# A nanobody against TusD

TusD is a subunit of a sulfurtransferase complex, here from Buchnera aphidicola. The site on it combines a largely hydrophobic helix, a strand offering backbone hydrogen bonds, and a second helix bearing two neighbouring arginines.

Target sequence: MKYMLVITGPIYGNQNAITGLLFARNLFSSGNNISSIFFYCNGVTNANINYSPDYNEFNLLQAWIDLHKKFRVKLKICTSAALRRGVISNKKKNMNQISIHFQFIGLIEIVQEMKNCDRIIQF

Starting nanobody: QVQLVETGGGLVQPGGSLRLSCAASGFTFSNFMSGWARQVPGKGLEWVSYIDEEGETDYQDSVKGRFTISRDNAKSTVYLQMNSLKPEDTAVYYCATLHLDKSDKLIKLSWGQGTQVTVSS

Predicted starting complex, target first:
């Protein structure tokens, strides 16, 4: 089956995003495909390179990056949700708050991609 | 069960305006994306505009500056204000919503029946 995951859970503060990552790992190990992972609402904080966990804490940002590199799953961040939350790359300045492994996408484009998925699951 | 009902279509002259409404029931409106697609004669279905649960909007390039999407959560209604209408805007306009089904955590796409907009010179 071809999935899209929608991550609304923040990188820190609840377990929703981590649950989504674990679900994604299980999907790939079960022979399913994930076309993209869409970070939306508070989920856009998952892309912020300024996230700095303690050494004992799970590094969710790195885990998303590792998933992307291993399975080539696309990590897509809602442009408007990121802007609303101040989690953006400032195009006027050399300020890069967003990991290069995340790709900005607009609402119309992501809805077009959702049509091609068998299931869309929100975390 | 999710239901979407469009109203506000009709015949209008070029340069005119129409306001489409989409009344929604069967889900919590604030937890999803809603928007409009259109079926242009001789072309496929194309997405026109969306508004997300936080009020952010997106538009197809051909309608930017002319169309405005909005919503009223209290009435569970999405609106499309269409100004400066052109013959090229003639289409059946469908309300579409992406909603979370809480029973299975799946996001589902639902469509209305459509409303005809005709821009005729």
């Amino acid at each position: 089956m071809k999935y899209m995951l929608v991550i609304t859970g923040p990188i820190y503060g609840n377990q929703n995003a981590i649950t989504g990552l674990l679900f994604a790992r299980n999907l790939f190990s079960s022979g399913n495909n994930i076309s993209s992972i869409f970070f939306y609402c508070n989920g856009v904080t998952n892309a912020n390179i300024n996230y700095s966990p303690d050494y004992n804490e799970f590094n969710l940002l790195q885990a998303w990056i590792d998933l992307h590199k291993k399975f080539r799953v696309k990590l897509k961040i809602c442009t408007s949700a990121a802007l609303r939350r101040g989690v953006i790359s400032n195009k006027k300045k050399n300020m890069n708050q967003i990991s290069i492994h995340f790709q900005f996408i607009g609402l119309i484009e992501i809805v077009q991609e959702m049509k091609n998925c068998d299931r869309i699951i929100q975390f | 069960q999710v239901q979407l009902v469009e109203t506000g279509g009709g015949l209008v002259q070029p340069g005119g305006s129409l306001r489409l409404s989409c009344a929604a029931s069967g889900f919590t409106f604030s937890n999803f994306m809603s928007g409009w697609a259109r079926q242009v004669p001789g072309k496929g279905l194309e997405w026109v505009s969306y508004i997300d649960e936080e009020g952010e909007t997106d538009y197809q390039d051909s309608v930017k500056g002319r169309f405005t999407i909005s919503r009223d959560n209290a009435k569970s209604t999405v609106y499309l204000q269409m100004n400066s209408l052109k013959p090229e805007d003639t289409a059946v306009y469908y309300c579409a919503t992406l909603h979370l089904d809480k029973s299975d955590k799946l996001i589902k796409l639902s469509w209305g029946q459509g409303t005809q907009v005709t821009v005729s010179s």

Numbering runs sequentially along each chain, without an antibody scheme. All structures and outcomes here are computed rather than measured.

At the start, the binder's CDR3 pairs backbone to backbone with target I120 and Q122. CDR2 reaches target Y40, R84 and R85, while all three CDRs and framework W47 meet the target helix running from L107 to K115.

## Trial 1: L100→I

In a word, the prediction for L100→I is worse. Binder L100, in CDR3, rests against target Q122, which isoleucine only grazes. Branching closer to the backbone may place its bulk less usefully. The starting design remains the running best.

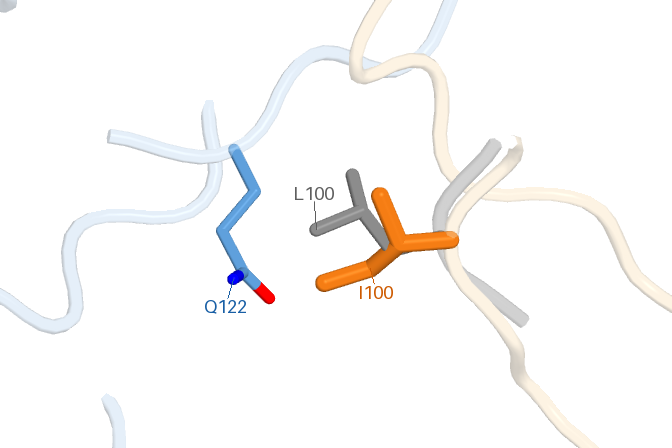
L100→I beside target Q122, with the old side chain gray, the new one orange and target residues blue. The close-ups each come from a single predicted structure, whose polar contacts are dashed; the text counts only contacts that most of the models share.

## Trial 2: K105→R

The K105→R variant is predicted to gain affinity. In CDR3, lysine makes a backbone hydrogen bond with target Q122. Arginine keeps it, adds another to the Q122 backbone and lies against target I121 and F123. Binder Y50 also gains contact with target I108.

The broad guanidinium group can both donate hydrogen bonds and pack, which plausibly explains the gain. R105 is carried forward.

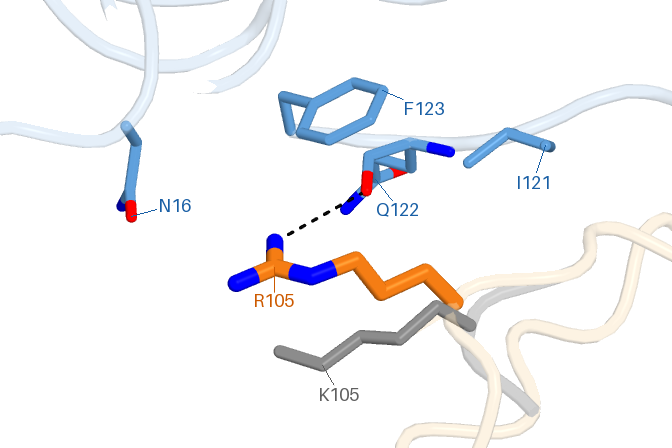
K105→R with target N16, I121, Q122 and F123.

## Trial 3: E56→K and I107→V

The binder bearing both edits is expected to hold the target less well than the running best. In CDR2, E56 forms a salt bridge with target R84, whereas lysine touches only target S80. In CDR3, valine keeps the backbone bond to target I120 but no longer reaches target V6. Binder E54 also loses target C41.

Charge repulsion, reduced hydrophobic packing or both could be responsible. Neither edit is kept.

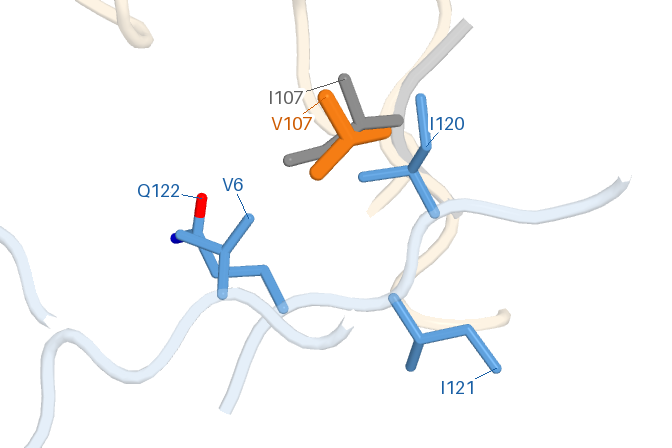
I107→V with target V6, I120, I121 and Q122.

## Trial 4: L106→Y

Relative to the running best, modelled binding deteriorates sharply with L106→Y. Both side chains at this CDR3 position lie against target R119 and I121, so the local contacts do not explain the loss.

Elsewhere, binder D52, E54 and L100 lose target L107, C41 and Q122 respectively, although binder E53 gains a hydrogen bond to target Y40. The larger ring may shift how the whole nanobody sits. Leucine stays.

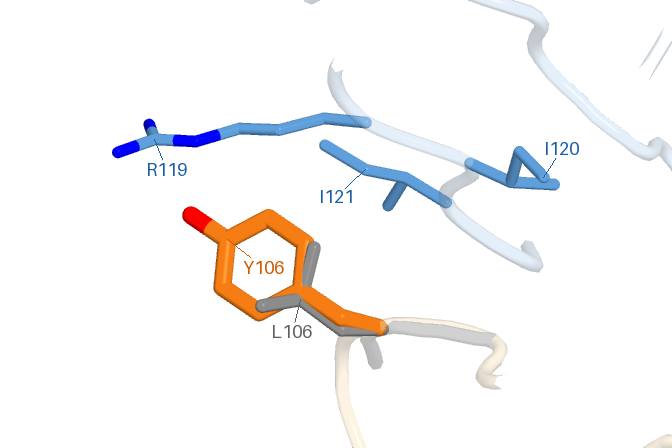
L106→Y with target R119, I120 and I121.

## Trial 5: M33→F and E54→V

What this pair does to predicted binding is weaken it greatly. Beforehand, M33 in CDR1 touches target L107, and E54 in CDR2 touches target C41 and pairs with target R85. Afterwards, the binder cannot be placed reliably, so there are no new contacts to read. Crowding by the ring and removal of the charge are both possible causes. Both edits are dropped.

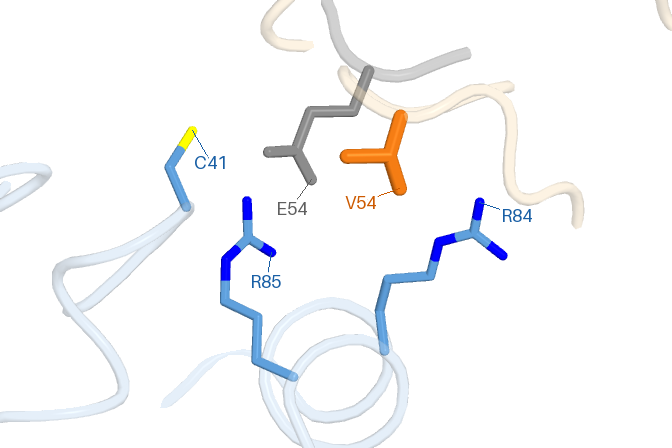
E54→V with target C41, R84 and R85.

## Trial 6: D52→V

The predicted call on D52→V is little change in binding. Valine preserves this CDR2 residue's packing against target Y40 and L107 but cannot hydrogen bond to Y40. Binder E56 trades its salt bridge with target R84 for a hydrogen bond to S80, binder F32 gains target F38, and binder R105 loses target I121. These shifts may roughly cancel, and D52 is retained.

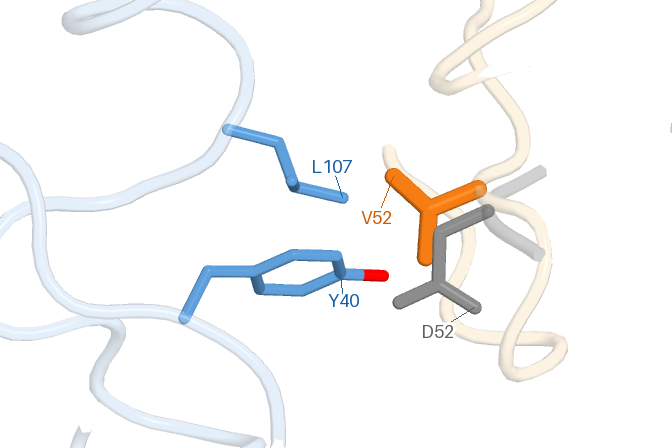
D52→V with target Y40 and L107.

## Trial 7: L100→Y

Summed up in a word, the computed effect of L100→Y is neutral. Tyrosine leans on target Q122 as leucine does, and its ring and hydroxyl find no new partner. The position seems to have room for extra bulk without rewarding it. The running best is unchanged.

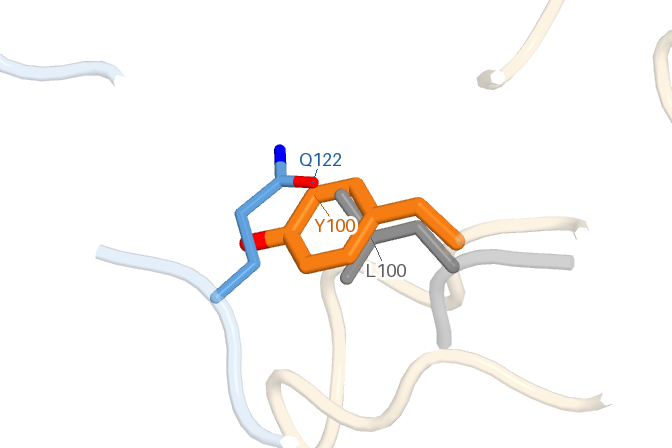
L100→Y beside target Q122.

## Trial 8: Y50→F and L106→E

This double variant is expected to gain affinity for the target. Without its hydroxyl, the CDR2 ring at position 50 exchanges contact with target I108 for L107 and V111. In CDR3, glutamate keeps leucine's contacts with target R119 and I121 and adds a salt bridge to R119. Binder R105 loses its contact with target I121.

A nonpolar ring suits the hydrophobic helix and an acid suits the arginine, but neither edit is tested alone, so the credit cannot be divided. Both are carried forward.

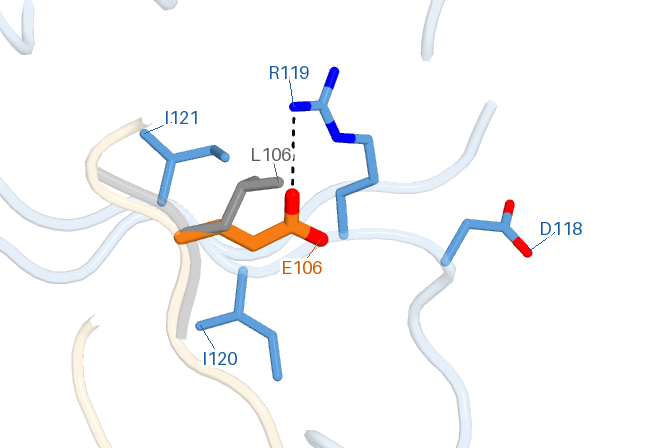
L106→E with target D118, R119, I120 and I121.

## Trial 9: E56→T

The binder bearing E56→T is predicted to stick better than the running best. Glutamate lies against target S80 and R84 and forms a salt bridge with the latter. Threonine keeps S80, hydrogen bonds to R84 and adds contact with target L107, while binder W47 loses target K115.

With both a hydroxyl and a methyl, threonine may better fit this border between polar and hydrophobic surfaces. T56 joins the running best.

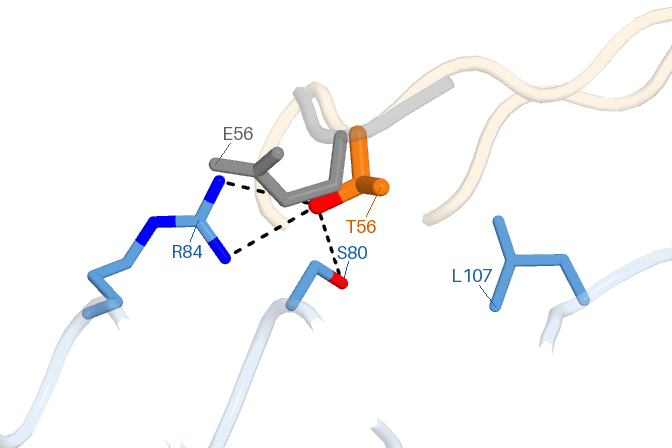
E56→T with target S80, R84 and L107.

## Trial 10: M33→I

With M33→I, computed binding stays essentially level with the running best. The CDR1 side chain exchanges target L107 for V111, while binder W47 regains target K115 and binder F50 picks up target I108. One hydrophobic contact with this helix appears about as useful as another. M33 stays.

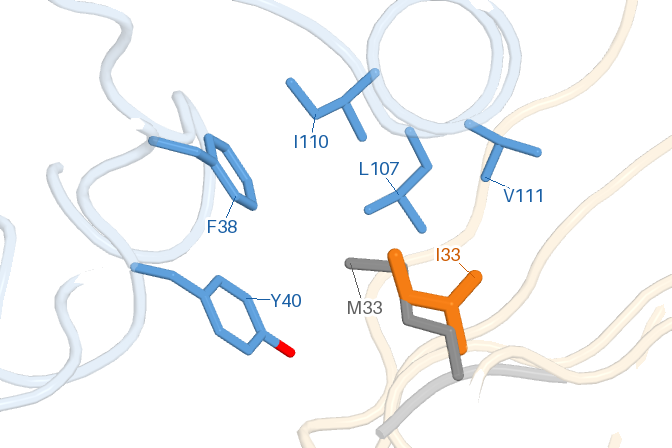
M33→I with target F38, Y40, L107, I110 and V111.

## Trial 11: E54→F

The modelled effect of E54→F is to weaken binding. Phenylalanine still touches target C41, but the salt bridges to target R84 and R85 disappear. This single edit suggests that the negative charge matters, consistent with the paired edit in trial 5. E54 is retained.

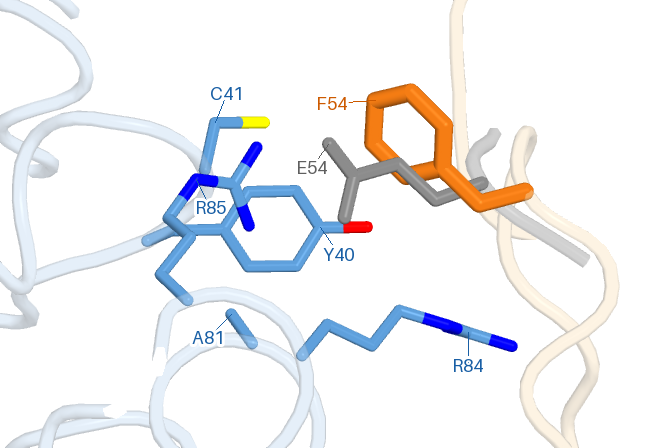
E54→F with target C41, R84, R85 and their neighbours.

## Trial 12: D58→W

For D58→W, the prediction is greatly reduced binding. This CDR2 aspartate sits against target L107 and I108 and hydrogen bonds to their backbone. Tryptophan keeps only the packing with I108. Binder F50 and D52 also lose target L107, and binder W47 loses target Q112, though binder E54 gains packing with target R84.

Backbone amides at the start of a helix are natural partners for a small carboxylate. A bulky indole cannot accept those bonds and probably displaces its neighbours too. D58 stays.

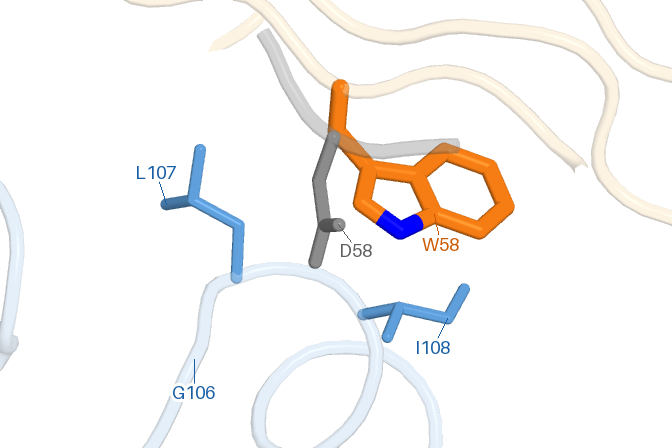
D58→W with target G106, L107 and I108.

## Trial 13: D52→M

In brief, D52→M is predicted to be much worse. Methionine still touches target Y40 and L107 but gives up the hydrogen bond to Y40. Binder T56 loses target L107, and binder M33 gains target V111.

Valine lacks the same hydrogen bond at little cost in trial 6, so that loss alone is an unlikely explanation. Methionine's length may be the difficulty, or the intervening edits may have made the position less tolerant. D52 is kept.

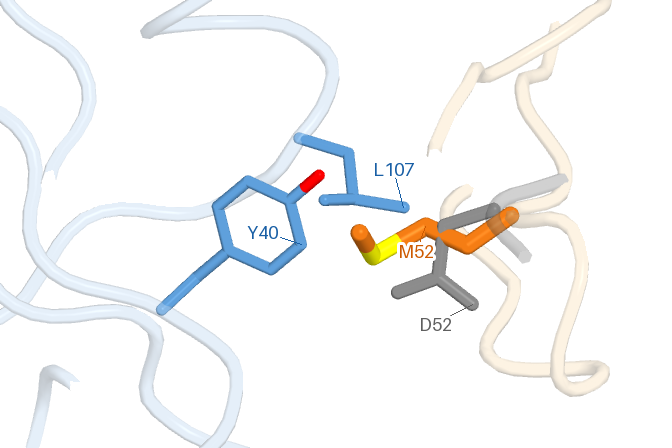
D52→M with target Y40 and L107.

## Trial 14: L100→I and R105→H

The variant with both edits is predicted to lose affinity. Histidine keeps the backbone pairing with target Q122 but lacks arginine's additional hydrogen bond and its contact with target F123. Binder E106 loses target I121.

Isoleucine maintains contact with target Q122 this time, but it is unfavourable alone in trial 1, so either edit may contribute. Neither is carried forward.

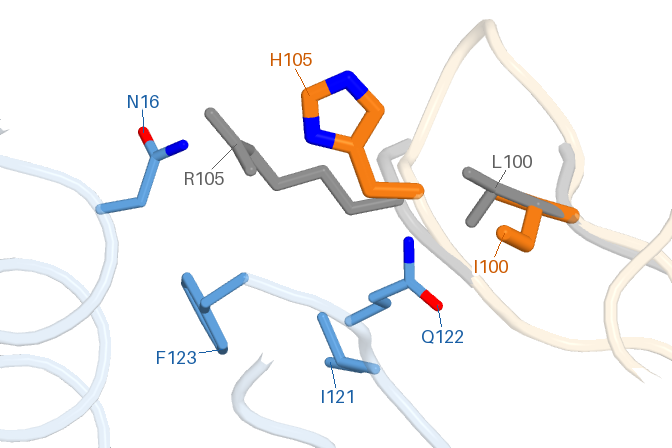
R105→H and L100→I with target N16, I121, Q122 and F123.

## Trial 15: F50→I

The binder bearing F50→I is expected to hold about as well as the running best. Isoleucine preserves contact with target L107 and V111 and adds I108. The position seems to call for hydrophobic bulk, whether aromatic or not. F50 remains.

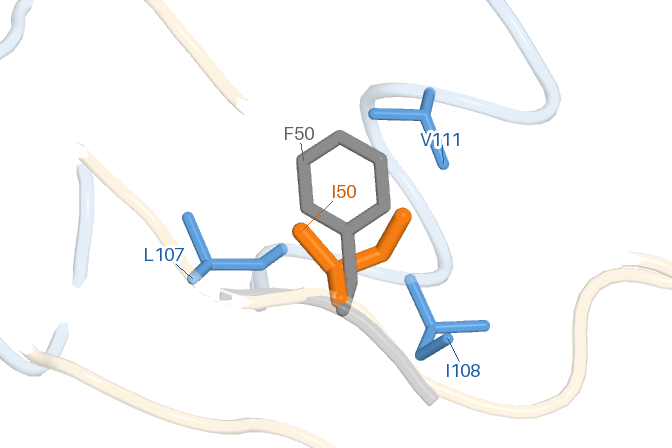
F50→I with target L107, I108 and V111.

## Trial 16: L98→W

Relative to the running best, predicted binding is little changed by L98→W. In CDR3, tryptophan keeps leucine's contacts with target V111 and M114 and extends to I120. Binder W47 gains target K115, while binder F50 loses target L107. The added contacts bring no clear benefit, perhaps because that loss offsets them, and L98 is retained.

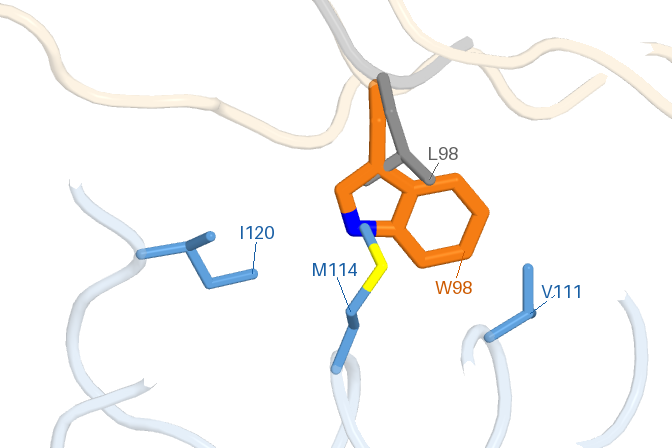
L98→W with target V111, M114 and I120.

## The final design

The overall best is the design from trial 9, carrying Y50→F, E56→T, K105→R and L106→E. It is predicted to bind far better than the start, and its interface is modelled with confidence.

Final sequence: QVQLVETGGGLVQPGGSLRLSCAASGFTFSNFMSGWARQVPGKGLEWVSFIDEEGTTDYQDSVKGRFTISRDNAKSTVYLQMNSLKPEDTAVYYCATLHLDKSDREIKLSWGQGTQVTVSS

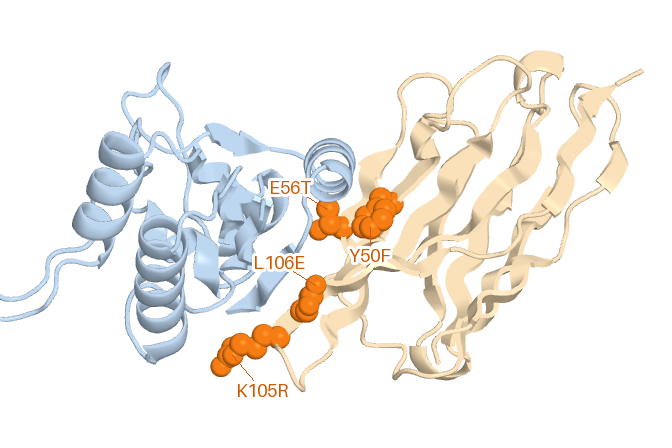
The final complex, with the target pale blue, the binder pale orange and side chains that differ from the start as orange spheres.

## What TusD wants from a binder

Along the target strand from R119 to F123, the predictions favor backbone pairing through binder positions 105 and 107. Arginine at 105 adds a hydrogen bond and packing. Glutamate at 106 complements target R119 and isoleucine at 107 reaches target V6, though the support for both comes from paired edits.

Over the hydrophobic helix, they favor nonpolar side chains at binder positions 33, 50 and 98, with some freedom of shape, and aspartate at 58 to meet the backbone of target L107 and I108. Near target Y40, R84 and R85, they favor a compact binder residue at 52, an acid at 54 and threonine at 56. Binder position 100 accepts leucine or tyrosine.

The binder substitutions to avoid, on these predictions, are tryptophan at 58, tyrosine at 106 and methionine at 52, along with the pairing of M33→F and E54→V. Phenylalanine at 54 and isoleucine at 100 carry smaller predicted costs.